# Side-chain replacements in a nanobody against an L7ae-like protein

The target is the 50S ribosomal protein L7ae-like protein from Eubacteriales: MEQRLRHPTDRVVGVKQVLRAVRDGKATRVFLCKDADEFLYRQVESLCQEKRVPLQIMDSMKELGKLCLVGVDTAAAALLK

The starting binder is a 122-residue nanobody (VHH): DVQLVESGGGSVQAGGSLRLSCAASGRISDYDAMAWFRQAPGKEREFVVAINLIIDYISYADSVKGRFTISVDNAKDTVYLQMNSLKPEDTAVYYCAAINITVSGSSYDAYWGLGTQVTVSS

The site is mostly helical. One stretch of the target supplies Val15, Lys16, Leu19, Arg20 and Arg23, and another supplies Phe39, Leu40, Arg42, Gln43, Ser46, Leu47 and Glu50. Gly14 and Asp37 lie in loops. All structures and effects on binding here come from computation, and none has been measured.

Each trial alters the parent sequence, meaning the best design so far, and is compared with it. Replacements are always in the binder, which is numbered sequentially rather than by an antibody scheme.

## Trial 1: Y57N

Tyr57 in CDR2 hydrogen-bonds to the target's Ser46 and Glu50 and rests against both, as well as Leu47. Is Y57N predicted to reduce affinity?

Prediction: No, it raises it, and Y57N enters the parent sequence. Asn57 still hydrogen-bonds to both side chains and touches Leu47. Elsewhere, the binder's Asn52 gains a hydrogen bond to Gln43 and Ala33 meets Phe39, while Ile54 and Ile55 leave Arg20. The shorter polar side chain may let the binder settle closer to this helix.

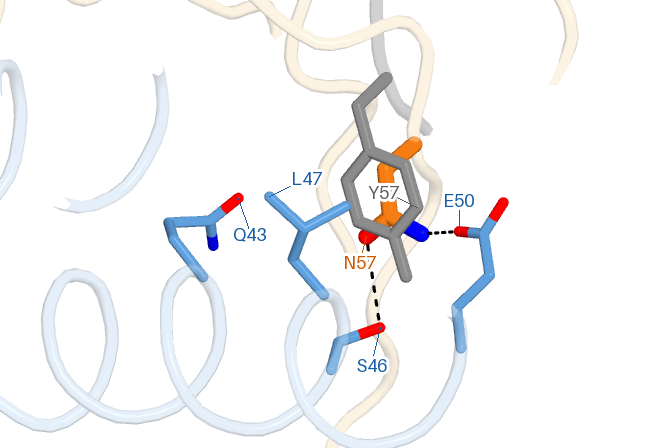
Y57N beside Gln43, Ser46, Leu47 and Glu50, with the old side chain gray, the new one orange and target residues blue. Only one of the repeated predictions is pictured each time, with dashes for its possible hydrogen bonds; only those that persist from model to model count as bonds in the text.

## Trial 2: I99Y

Ile99 in CDR3 lies against the target's Phe39. Is I99Y expected to increase affinity?

Prediction: No; a large decrease is expected. The binder no longer has a reliably modelled position, so no new contacts can be described. Tyrosine may be too bulky for the space beside Phe39.

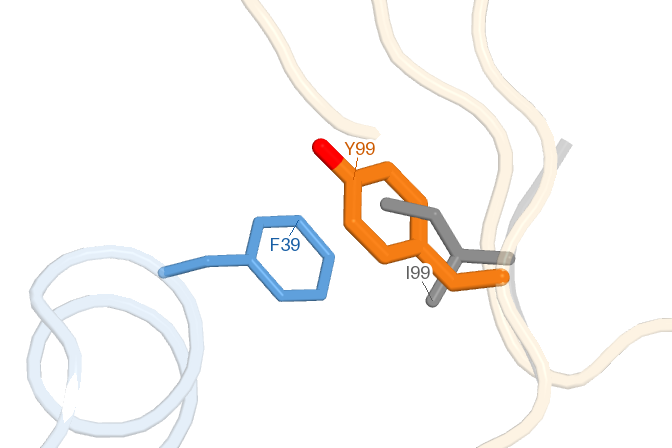
I99Y with the target's Phe39.

## Trial 3: D32N/I101M

Asp32 in CDR1 forms a salt bridge with the target's Lys16. Ile101 in CDR3 touches Val15, Lys16, Phe39 and Leu40, and its backbone hydrogen-bonds to Lys16. Is D32N/I101M a predicted gain, loss or neutral change in binding?

Prediction: Loss. Uncharged Asn32 only grazes Lys16. Met101 keeps the backbone bond but now packs against Val15 and Leu19. Either the missing charge pair or the altered packing could be responsible.

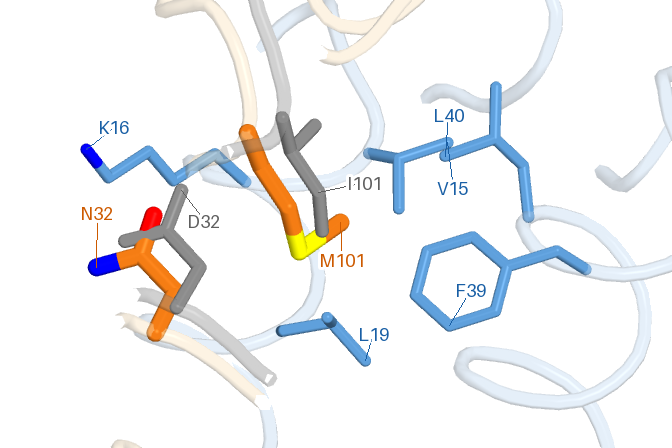
D32N/I101M near the target's Val15, Lys16, Leu19, Phe39 and Leu40.

## Trial 4: S104L

Ser104 in CDR3 just brushes the target's Gly14 and Val15. Should S104L be classed as affinity-enhancing, affinity-reducing or neutral in the model?

Prediction: Neutral, so the parent sequence stands. Leu104 makes only glancing contact with Val72. The position seems too peripheral for a hydrophobic side chain to bury much surface.

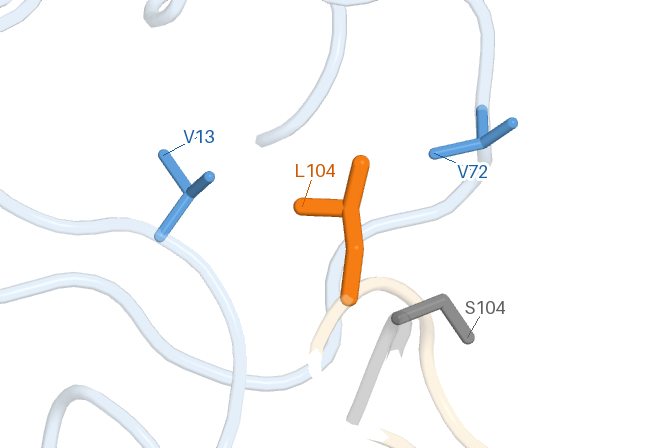
S104L with the target's Val13 and Val72.

## Trial 5: G105D

Gly105 in CDR3 shares a backbone-to-backbone hydrogen bond with the target's Val15. Does G105D reduce the modelled affinity?

Prediction: No, it raises it, and G105D joins the parent sequence. Asp105 has no consistent target contact in this model, so its own interactions do not explain the result. The binder's Val103 now touches Lys16, and Ser106 packs and hydrogen-bonds against Ala75, suggesting an adjustment of the loop.

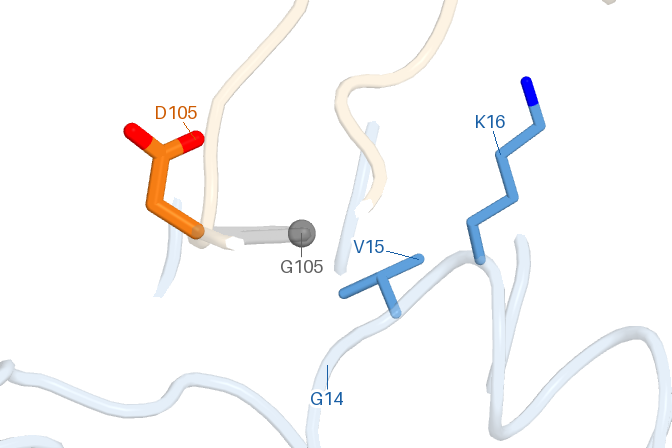
G105D beside the target's Gly14, Val15 and Lys16.

## Trial 6: A50Y/Y108D

Ala50 in CDR2 touches the target's Phe39, while Tyr108 in CDR3 covers Asp37, Phe39 and Leu40. Is A50Y/Y108D expected to increase affinity?

Prediction: No; a large decrease is expected. The binder shifts, Tyr50 meets Gln43, and Asp108 lies near the like-charged Asp37. Framework Phe47 also loses the target's Glu38 and Arg42. Crowding, repulsion and lost cover for Phe39 are all plausible causes, and this pair cannot separate them.

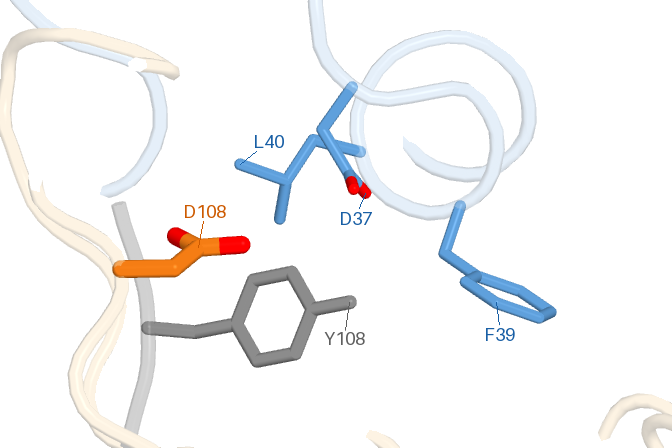
Y108D with the target's Asp37, Phe39 and Leu40.

## Trial 7: N52F

Asn52 in CDR2 hydrogen-bonds to the target's Gln43. Is N52F a predicted gain, loss or neutral change in binding?

Prediction: A large loss. Phe52 reaches Leu19, Phe39 and Gln43, but its side chain cannot form that hydrogen bond, and the binder's Asn57 loses its bonds to Ser46 and Glu50. The ring probably pushes CDR2 out of alignment.

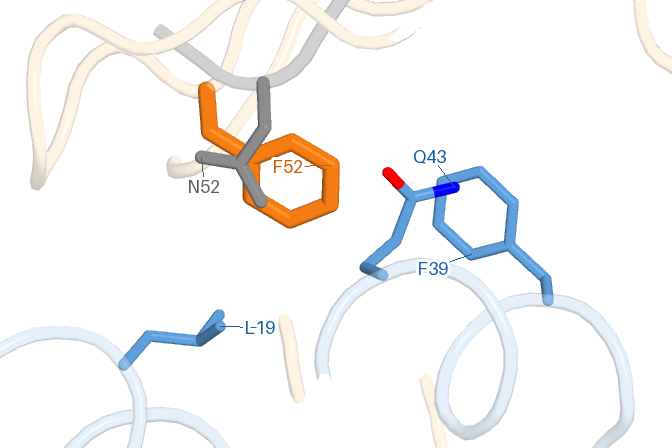
N52F among the target's Leu19, Phe39 and Gln43.

## Trial 8: I55L/I101F

Ile55 in CDR2 nestles against the target's Leu19, Arg23 and Leu47. Ile101 touches Val15, Lys16 and Phe39, with a backbone hydrogen bond to Lys16. Does the model class I55L/I101F as affinity-enhancing, affinity-reducing or neutral?

Prediction: Strongly affinity-reducing. Leu55 keeps the same partners. Phe101 spreads across Lys16, Leu19, Phe39, Leu40 and Gln43 but loses the backbone bond, and the binder's Asn52 and Ile54 lose hydrogen bonds too. The ring may be disruptive, though neither replacement is tested alone.

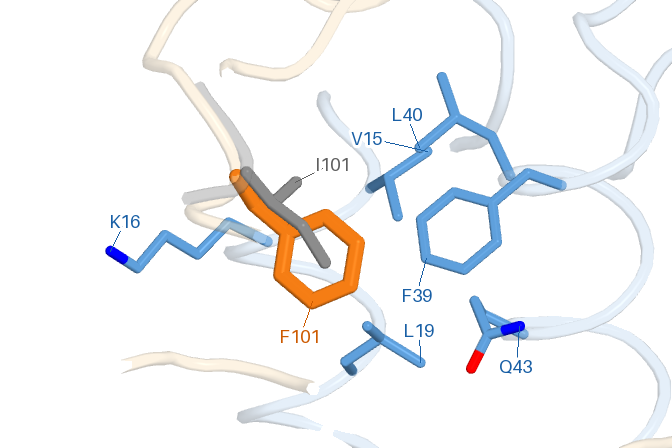
I101F with the target's Val15, Lys16, Leu19, Phe39, Leu40 and Gln43.

## Trial 9: A33F/S59L

Ala33 in CDR1 touches the target's Phe39. Ser59 in CDR2 touches Arg42 and hydrogen-bonds to Gln43. Is A33F/S59L predicted to reduce affinity?

Prediction: No, it raises it, and both replacements are carried forward. Phe33 packs against Phe39 and Gln43, and Leu59 against Arg42, Gln43 and Ser46. Hydrogen bonds to Gln43 from positions 52 and 59 disappear, as does Asn57's bond to Ser46. Broader packing along the helix appears to outweigh them, with the credit belonging to the pair.

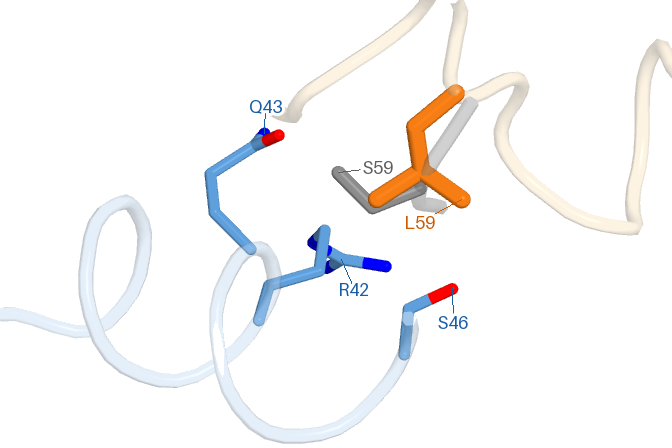
S59L beside the target's Arg42, Gln43 and Ser46.

## Trial 10: I54R/D105G

Ile54 in CDR2 leans on the target's Arg20, and its backbone hydrogen-bonds to Arg23. In the current parent sequence, Asp105 lies against Gly14, Val15 and Lys16 and hydrogen-bonds to the backbone of the latter two. Is I54R/D105G expected to increase affinity?

Prediction: No; little change is expected, and neither replacement is kept. Arg54 sits near the like-charged Lys16, and Gly105 retains only the backbone bond to Val15. New bonds from the binder's Ser106 to the backbone of Asp73 and Ala75 may compensate.

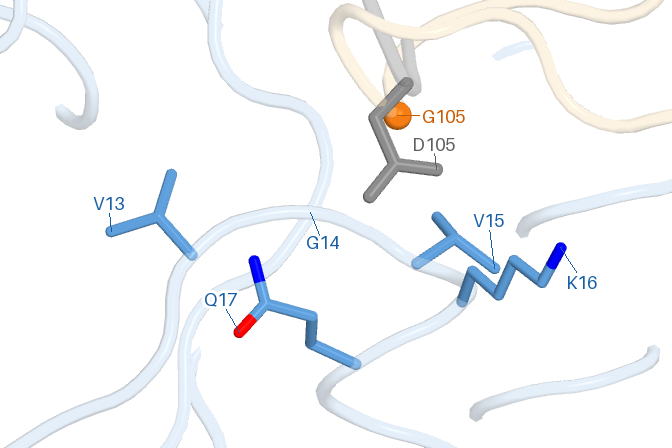
D105G alongside the target's Val13 through Gln17.

## Trial 11: I101V

Ile101 now contacts the target's Val15, Lys16 and Leu40. Is I101V a predicted gain, loss or neutral change in binding?

Prediction: Neutral, so isoleucine stays. Val101 touches only Lys16, which also gains packing from the binder's Asp32. Reaching Val15 and Leu40 from here seems dispensable.

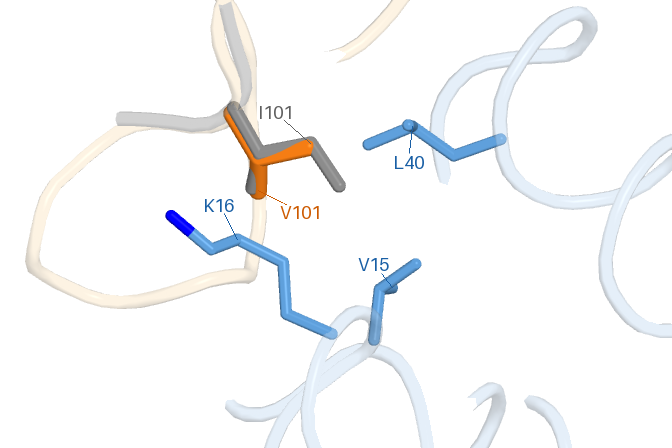
I101V with the target's Val15, Lys16 and Leu40.

## Trial 12: I54Q/S107W

Ile54 contacts the target's Arg20 and Arg23, while Ser107 in CDR3 scarcely reaches Leu40. Does the model class I54Q/S107W as affinity-enhancing, affinity-reducing or neutral?

Prediction: Affinity-reducing. Trp107 finds Met61, but Gln54 makes no lasting contact and the binder's Ile55 loses Leu47. Similar CDR2 losses are tolerated in trial 10, so they do not fully explain this result, and the bulky tryptophan may contribute.

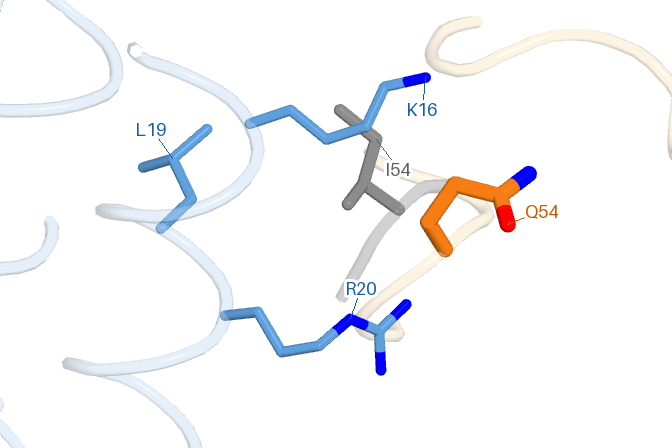
I54Q near the target's Lys16, Leu19 and Arg20.

## Trial 13: I101L

Ile101 sits against the target's Val15, Lys16 and Leu40. Does I101L reduce the modelled affinity?

Prediction: No, it leaves it about as is, and the parent sequence is unchanged. Leu101 touches the same residues. Together with valine, this suggests that the exact shape of a branched aliphatic side chain matters little here.

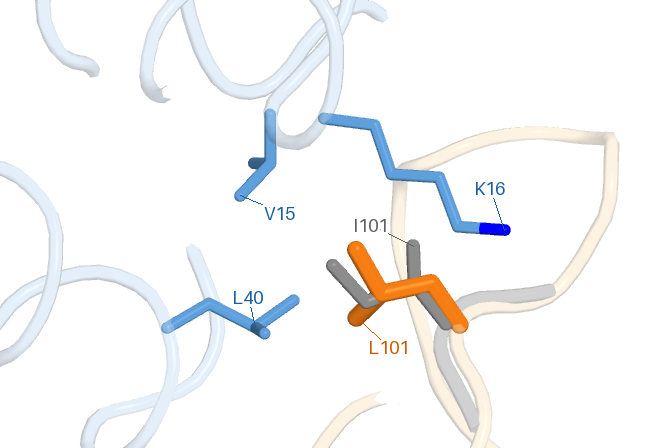
I101L beside the target's Val15, Lys16 and Leu40.

## Trial 14: D32Q/A50L

Asp32 pairs with the target's Lys16, and Ala50 rests on Phe39. Is D32Q/A50L expected to increase affinity?

Prediction: No; a large decrease is expected, and the model cannot place the binder with confidence. Glutamine lacks the charge for a salt bridge, and leucine may crowd Phe39. Both ideas fit trials 3 and 6, but neither position is ever changed alone.

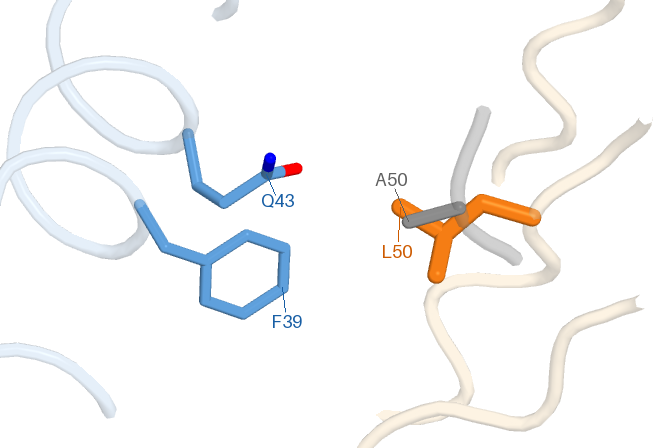
A50L with the target's Phe39 and Gln43.

## Trial 15: I55E

Ile55 packs against the target's Leu19, Arg23 and Leu47. Is I55E a predicted gain, loss or neutral change in binding?

Prediction: A large loss. Glu55 touches only Arg23, and the binder's Ile54 comes away from Arg20. Although the nearby arginine carries the opposite charge, the two leucines apparently need a nonpolar partner.

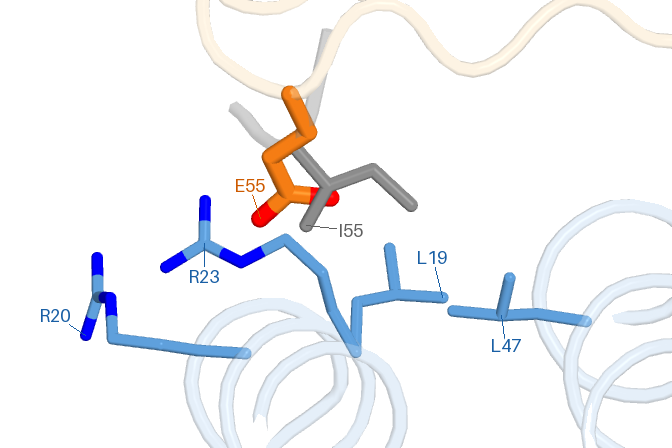
I55E among the target's Leu19, Arg20, Arg23 and Leu47.

## Trial 16: F33V

Phe33 lies against the target's Phe39 and Gln43. Does the model class F33V as affinity-enhancing, affinity-reducing or neutral?

Prediction: Strongly affinity-reducing. Val33 keeps Phe39 but misses Gln43, even though the binder's Asn52 regains its hydrogen bond there. Ile54 moves from Arg20 to Leu19. The ring seems to fill space that matters once Leu59 is present, since the smaller alanine serves in earlier designs with Ser59.

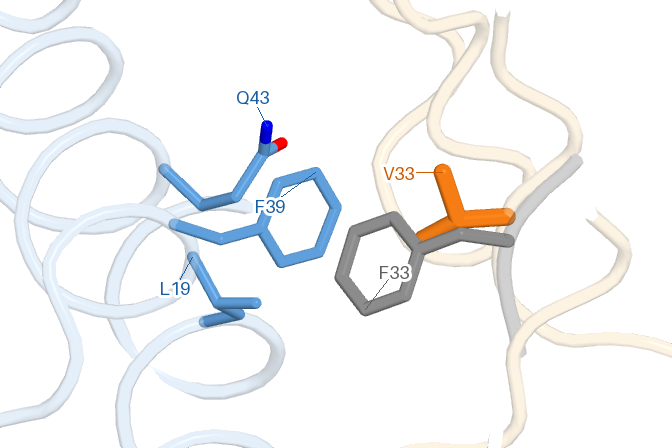
F33V with the target's Leu19, Phe39 and Gln43.

## Trial 17: I55R

Ile55 spans the target's Leu19, Arg23 and Leu47. Is I55R predicted to reduce affinity?

Prediction: Yes, it reduces it greatly. Arg55 lies against the like-charged Arg23 and loses both leucines, while the binder's Ile54 loses Arg20. Repulsion may contribute, but glutamate fares poorly too, so lost hydrophobic packing is the likelier shared cause.

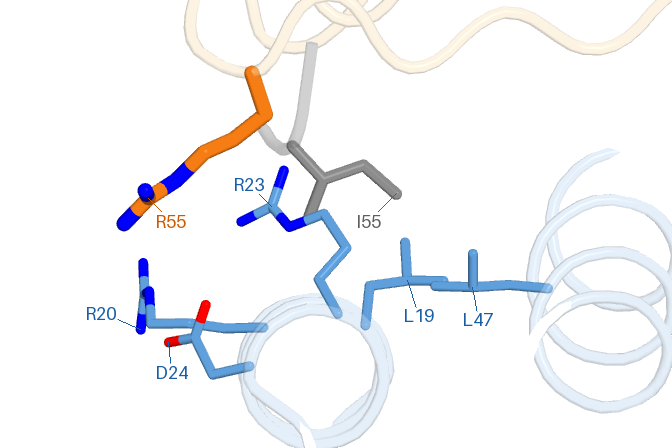
I55R near the target's Leu19, Arg20, Arg23, Asp24 and Leu47.

## Trial 18: D105G

Asp105 touches the target's Gly14, Val15 and Lys16 and hydrogen-bonds to the backbone of Val15 and Lys16. Is D105G alone expected to increase affinity?

Prediction: No; little change is expected, so aspartate stays. Gly105 keeps the Val15 backbone bond, and the binder's Ser106 bonds to the backbone of Asp73 and Ala75. The advantage in trial 5 apparently depends on the surrounding sequence. This result also suggests that I54R has little effect in trial 10.

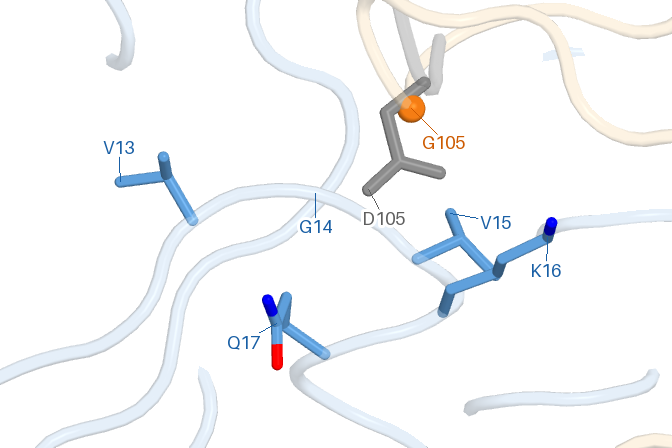
D105G with the target's Val13, Gly14, Val15, Lys16 and Gln17.

## The resulting design

The best design overall carries A33F/Y57N/S59L/G105D: DVQLVESGGGSVQAGGSLRLSCAASGRISDYDFMAWFRQAPGKEREFVVAINLIIDNILYADSVKGRFTISVDNAKDTVYLQMNSLKPEDTAVYYCAAINITVSDSSYDAYWGLGTQVTVSS

Its interface is confidently modelled, and it is predicted to bind far better than the starting nanobody.

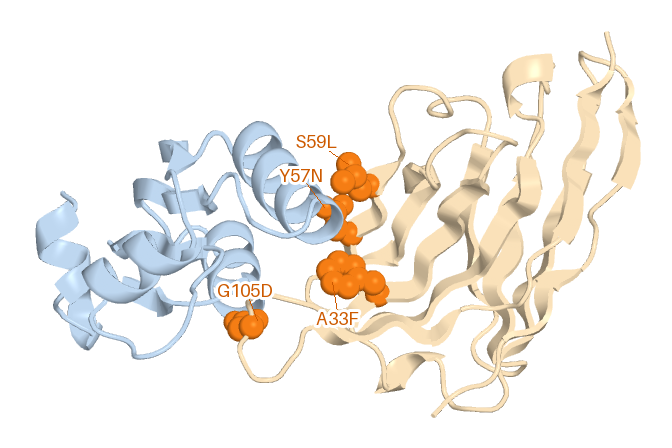
The whole final complex, with the target pale blue, the binder pale orange and side chains that differ from the start as orange spheres.

## What this target wants from a binder

The predictions favor a close-fitting, nonpolar enclosure for the target's Phe39, formed by the binder's Phe33, Phe37, Phe47, Ala50, Ile99 and Tyr108. Position 33 suits an aromatic ring, with Leu59 continuing the packing along that helix. Position 55 needs a hydrophobic side chain for the target's Leu19 and Leu47, and position 101 accepts isoleucine, leucine or valine beside Lys16.

Among polar residues, the predictions favor asparagine over tyrosine at 57. They also support keeping Asp32 opposite the target's Lys16 and Tyr108 away from an acidic replacement, although that evidence comes only from paired changes. Positions 104 and 105 look more forgiving in the designs tested.

The changes to avoid are either charge at 55, valine at 33, and aromatic bulk at 52 or 99. Larger residues at 50 and a ring at 101 are also suspect. Added hydrophobic surface seems to help only where it fits without displacing its neighbors.